# A helical minibinder against a Methanocella DUF2240 protein

The starting design was a 71-residue minibinder that laid two helices against a DUF2240 family protein from Methanocella.

Target: MDELKLVIAQAFKARAKAKLTRAELAFALSLDLRWFSPDESKSVIDAGLKTGLLTEEDGRITPAFDYKAIDVPPGFRPGKDLFRKPLLERIEILLVNSGIEAASVRGLIEKKEAELCHLVTPEVAGLVIARERGLDITDLIDEVLGQLKRG

Starting binder: SDEEIRRAFKRGIKDLIKFFQKIKEKNGGKLSRRVRRFLIYLLLVMYDYMERFFRRRERGRRRGRRRRRRR

Every structure and binding change here was computed, and none was checked by measurement. Residues numbered above 100 belong to the target, and the rest to the binder.

Helix 1 set I17 and Q21 against the target's L116–L119 stretch. Helix 2 ran from R33 and R37, near the target's C-terminus, through I40, Y41 and L44 on a hydrophobic patch, to Y47 and a charged cluster around R131. There D48 formed a salt bridge, while R52 and R55 sat near a like charge. Each mutant was compared with the reference, the best design up to that point.

## The flanks of the hydrophobic patch

Consider first Q21Y, R33F, R37L and E51Q, which together were predicted to worsen binding. Q21 had touched C117, R33 had hydrogen-bonded to the G151 backbone, R37 had lain along L148 and K149, and E51 had met R131 and G134. The mutant could not be placed reliably, so its new contacts were unknown.

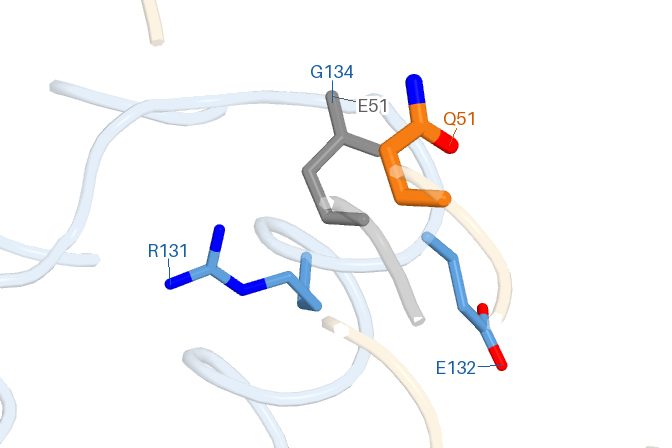
E51Q near R131, E132 and G134, with the old side chain gray, the new one orange and target residues blue. Only one of the repeated predictions is pictured each time, with dashes for its possible hydrogen bonds; the discussion ignores those that don't recur across predictions.

Q21Y with E51M was also flagged down in predicted affinity, again without a trustworthy placement. Removing an acid beside R131 may have cost something, but so might the bulkier tyrosine at C117.

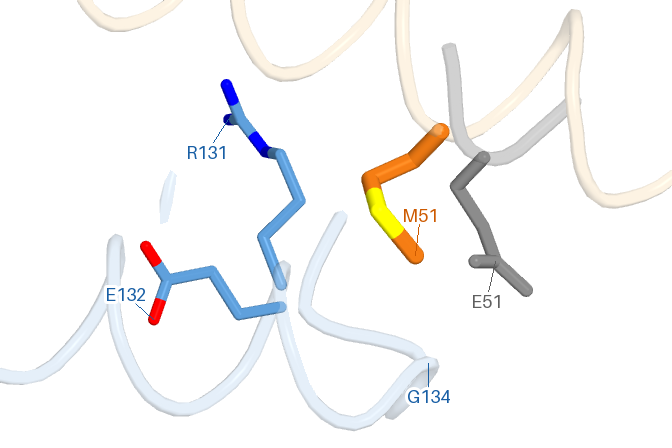
E51M near R131, E132 and G134.

The mutant I17A, R37L, Y41W, Y47F was classed as likely to reduce affinity. It shortened the side chain against L116, C117 and L119, enlarged the ring on L145, and removed polar groups near K149 and R131. With the complex uncertain, I could not separate these effects.

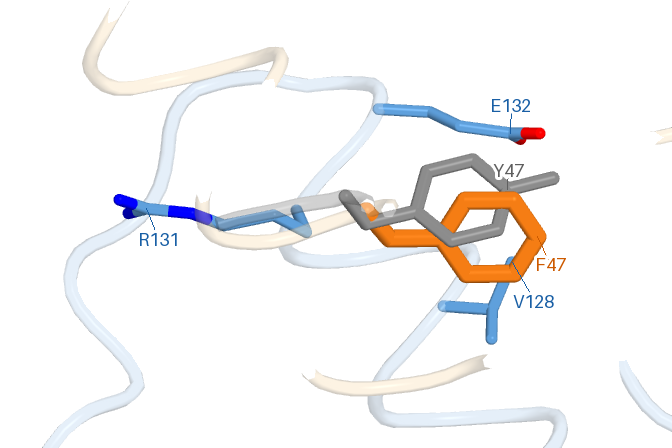
Y47F, overlaid on the reference pose, with V128, R131 and E132.

K24F with R37N worsened predicted binding. K24 had only grazed C117 and L119, and asparagine offered less reach than arginine toward L148 and K149, but no dependable model emerged to test either explanation.

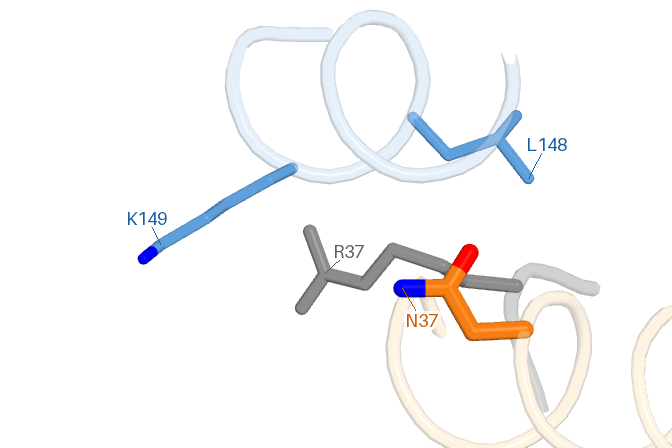
R37N near L148 and K149.

For L31F, R37D, I40L and E51T, the computed affinity went down. Loop residue L31 had brushed L119, while I40 had rested on V120, V124 and L148. Here a change of shape in the patch came with charge changes on both flanks, and the binding mode was unresolved.

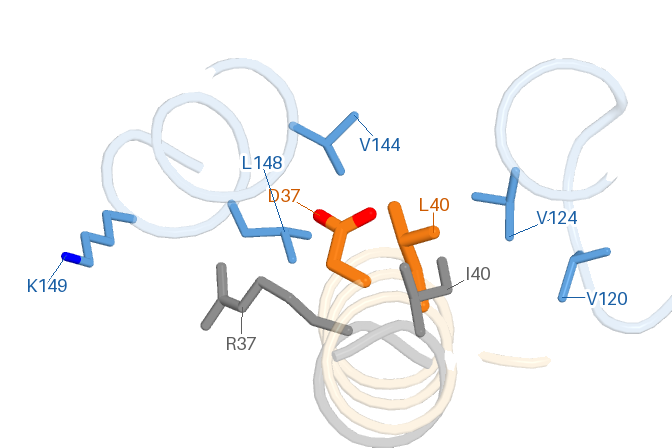
I40L and R37D with V120, V124, V144, L148 and K149.

R37V with Y47N also came out as a predicted loss. Both edits shortened side chains, plausibly uncovering L148 and V128, although the pose was too uncertain to show it. The starting design remained the reference.

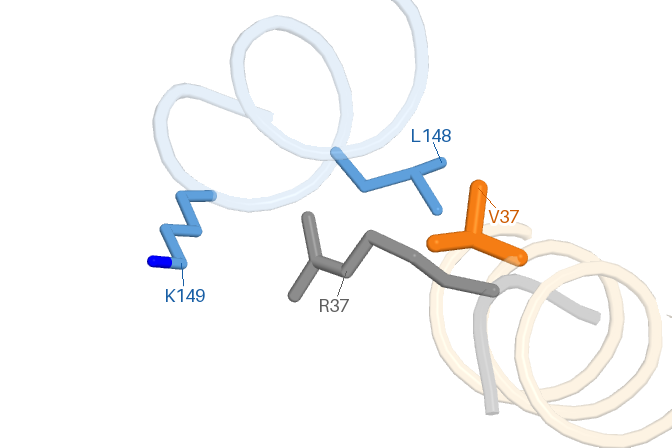
R37V near L148 and K149.

## The L119–T121 loop and R131

Take I40N with L43I, a pair expected to improve binding. N40 kept isoleucine's contacts with V120, V124 and L148 and added hydrogen bonds to the backbone of L119 and T121. I43 settled against V120, which leucine had only skimmed. An amide can probably sit in this greasy spot because the loop backbone satisfies it. Both edits were carried forward.

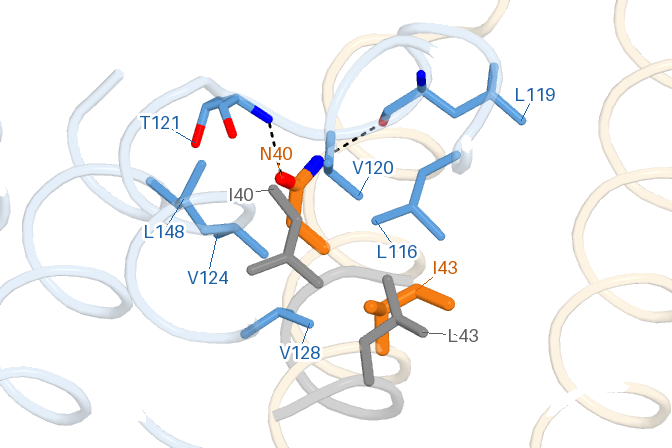
I40N and L43I with L119, V120, T121, V124 and L148.

Y47V with R55E moved predicted affinity up and became the reference. Valine kept the contact with V128 and met R131 where tyrosine had met E132. E55 turned a like-charge approach to R131 into a salt bridge, the more obvious explanation, though the pair was never split. R52 also gained a hydrogen bond to T138.

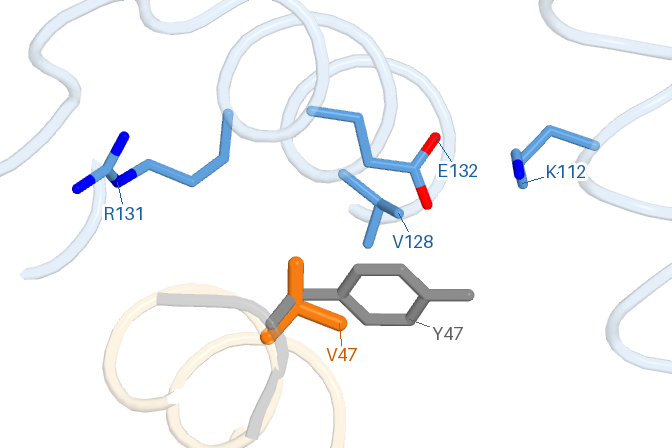
Y47V with V128, R131 and E132.

E51L with R52V was classed as weakening in the model. L51 left R131 and only brushed T138, while V52 lost the T138 hydrogen bond and found no lasting partner. The binder shifted, bringing F9 and K10 onto E132 and breaking the D48 and E55 salt bridges to R131. Hydrophobic residues apparently held this charged region poorly.

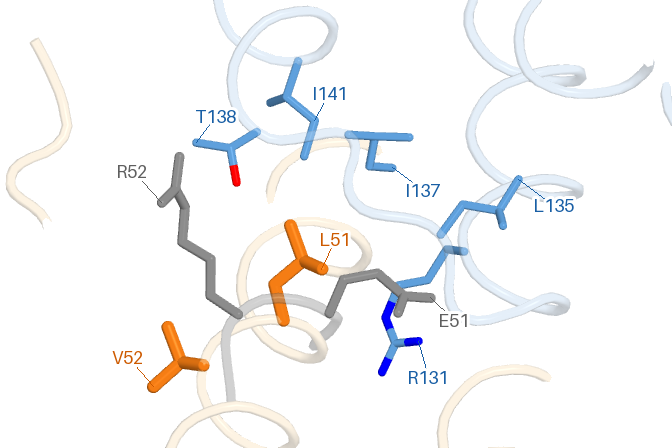
E51L and R52V near R131 and T138, with the old binder overlaid on the new pose.

Together, L39N, Y41F, R52E and E55D were predicted to worsen binding. N39 still touched L119 and D55 still paired with R131, but F41 kept L145 without L148, and E52 gave up T138 while scarcely reaching R131. N40 lost its bond to the L119 backbone. These losses seemingly outweighed new contacts from F20 to L119 and I43 to L116.

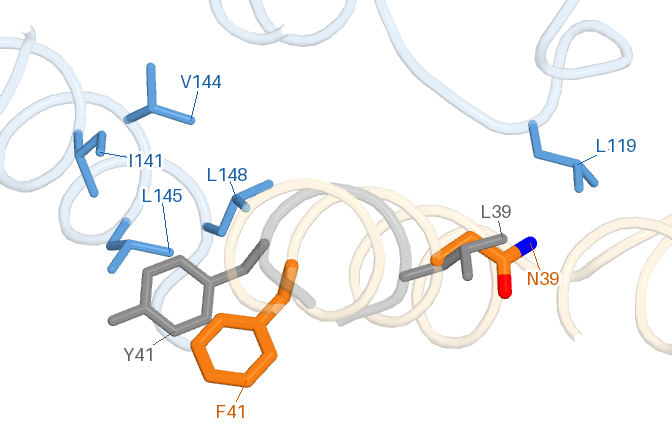
Y41F and L39N with L119, L145 and L148.

## The C117–L119 loop and the C-terminal helix

With K24R, R37Y, R52S and E58R, computed affinity rose. Where lysine had grazed the loop, R24 hydrogen-bonded to the backbone of C117 and H118 and lay against L119, as suits a guanidinium with several donors. Y37 spread its ring over L145, L148 and K149, whereas arginine had reached L148 and G151. S52 traded the T138 bond for one to R131 and removed a like charge. R58 made no persistent contact. All four were kept, with the credit undivided.

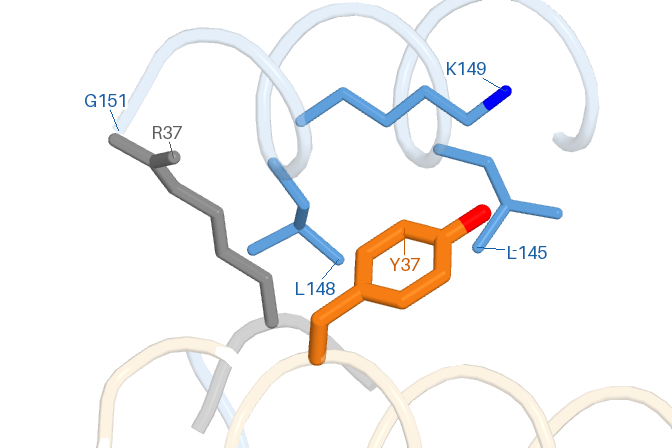
R37Y with L145, L148, K149 and G151.

R24F, Y37D, V47N and E51W ranked as strongly affinity-reducing in the prediction. F24 could not donate side-chain hydrogen bonds and left the loop, D37 only skimmed L148 and G151, and N47 kept V128 but lost R131. W51 still touched R131 and E132, though without a charge. The damage plausibly came from loosening several sites at once.

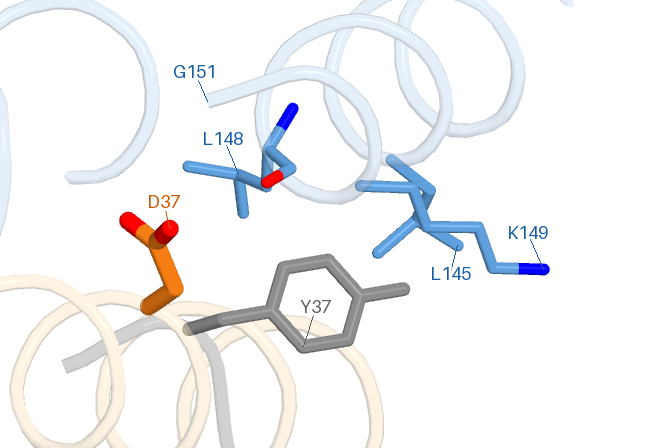
Y37D with L145, L148, K149 and G151.

Consider next Q21M, R24A, L44K and E51D, expected to make binding far worse. No credible complex was obtained. Lysine in place of L44 would put a charge against V124 and L127, and alanine could not supply R24's hydrogen bonds. Either could have been costly, and the edits facing C117 and R131 may have contributed.

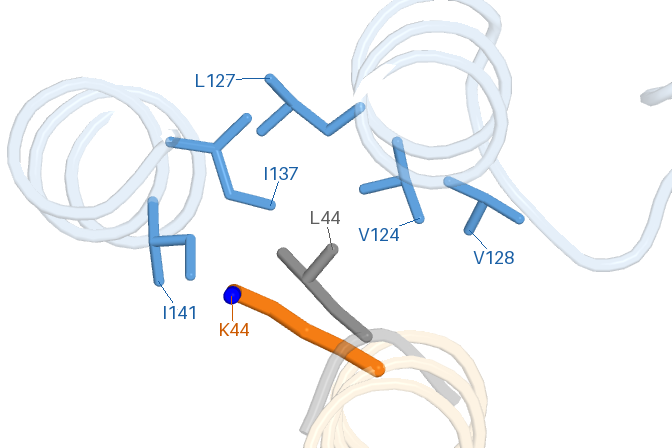
L44K, overlaid on the reference pose, with V124, L127 and I141.

## The rim of the interface

R24L with V47Y sent predicted affinity down. L24 lost the backbone bonds and hardly reached L119. The restored tyrosine touched V128 and E132 rather than R131. Hydrophobic bulk seemed a poor substitute for hydrogen bonding at 24, although the tyrosine may have shared the blame.

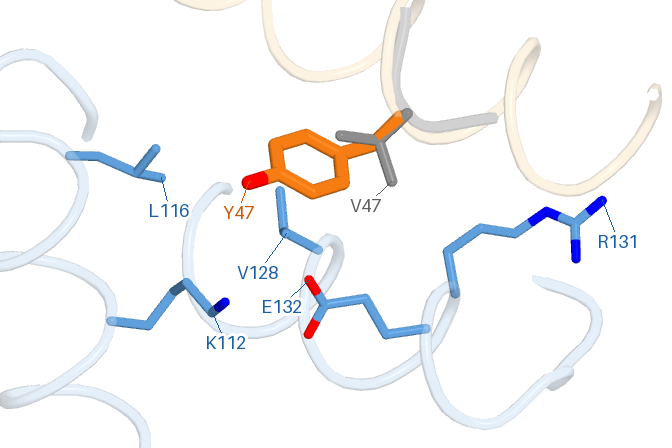
V47Y with V128, R131 and E132.

E51R with E55I was classed as a large predicted loss. Neither new side chain held a contact with the target, so E51's contacts with R131 and E132 and the E55 salt bridge disappeared, along with S52's hydrogen bond. Replacing two acids with a base and a hydrophobe probably left R131 facing an unwelcoming surface.

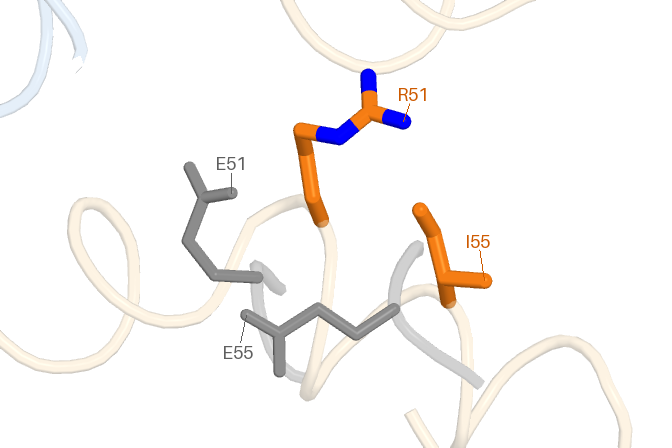
E51R and E55I, with the old binder overlaid on the new pose and no target residue close enough to draw.

I17V with R24H worsened modelled binding. Valine, one carbon shorter, kept L116 and C117 but lost L119. Histidine still lay against L119 but made no backbone bonds, perhaps for lack of arginine's reach.

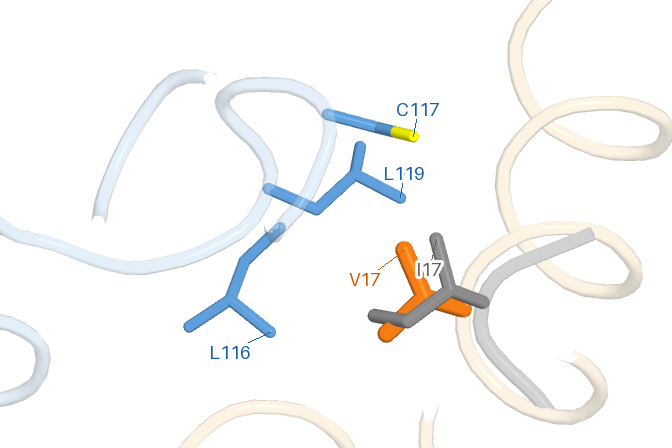
I17V with L116, C117 and L119.

Y41H with M50R raised predicted affinity, and both edits were kept. H41 touched L145 as tyrosine had, so the contacts showed no reason to prefer it. M50 had lacked a steady partner, whereas R50 formed a salt bridge with E132. That was the likelier source of the gain, though it was not tested alone.

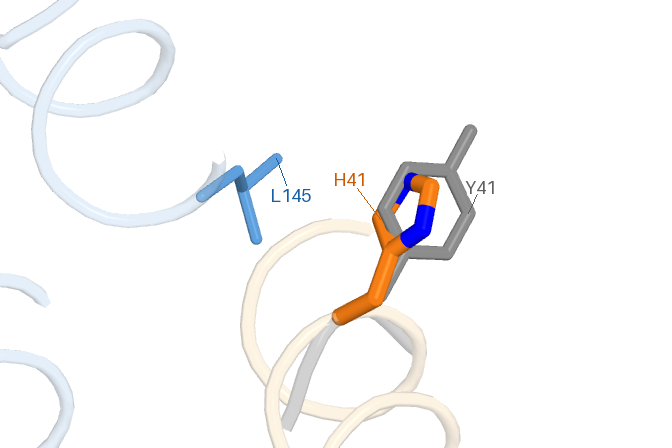
Y41H beside L145.

## What the target wants

That last mutant was the best overall, with a confidently modelled interface and far better predicted binding than the start.

Final binder: SDEEIRRAFKRGIKDLIKFFQKIREKNGGKLSRRVRYFLNHLILVMVDYRESFFERRRRGRRRGRRRRRRR

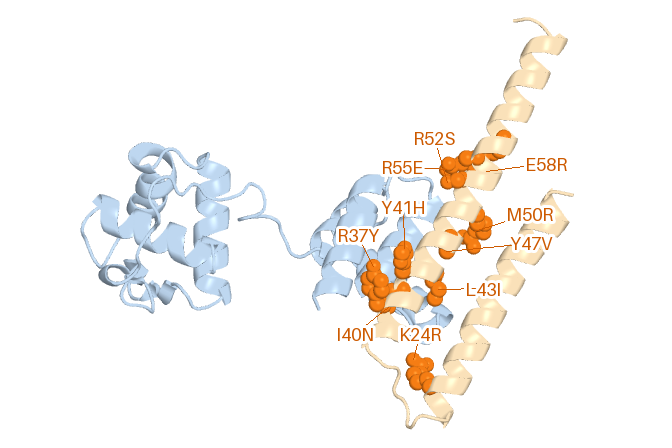
The final complex, with the target pale blue, the binder pale orange and side chains that differ from the start as orange spheres.

Since edits always came in groups, the preferences at single positions are inferences. The predictions favored a hydrophobic core: I17, F20 and L39 around L119, I43 on V120, L44 on V124, L127 and I141, and a compact valine at 47 on V128. Tyrosine suited position 37, across L145, L148 and K149, with histidine accommodated at 41.

At the target's loop, they favored side chains that hydrogen-bond to backbone: arginine at 24 for C117 and H118, and asparagine at 40 for T121. Around R131 they favored acids at 48, 51 and 55 and a small polar serine at 52, with arginine at 50 to meet E132.

They argued against a charge at 44, a shorter side chain at 17, small residues at 37, hydrophobic replacements for R24, and basic or greasy residues at 51, 52 and 55. Every mutant that replaced E51 was predicted to bind less well, though each also carried other edits.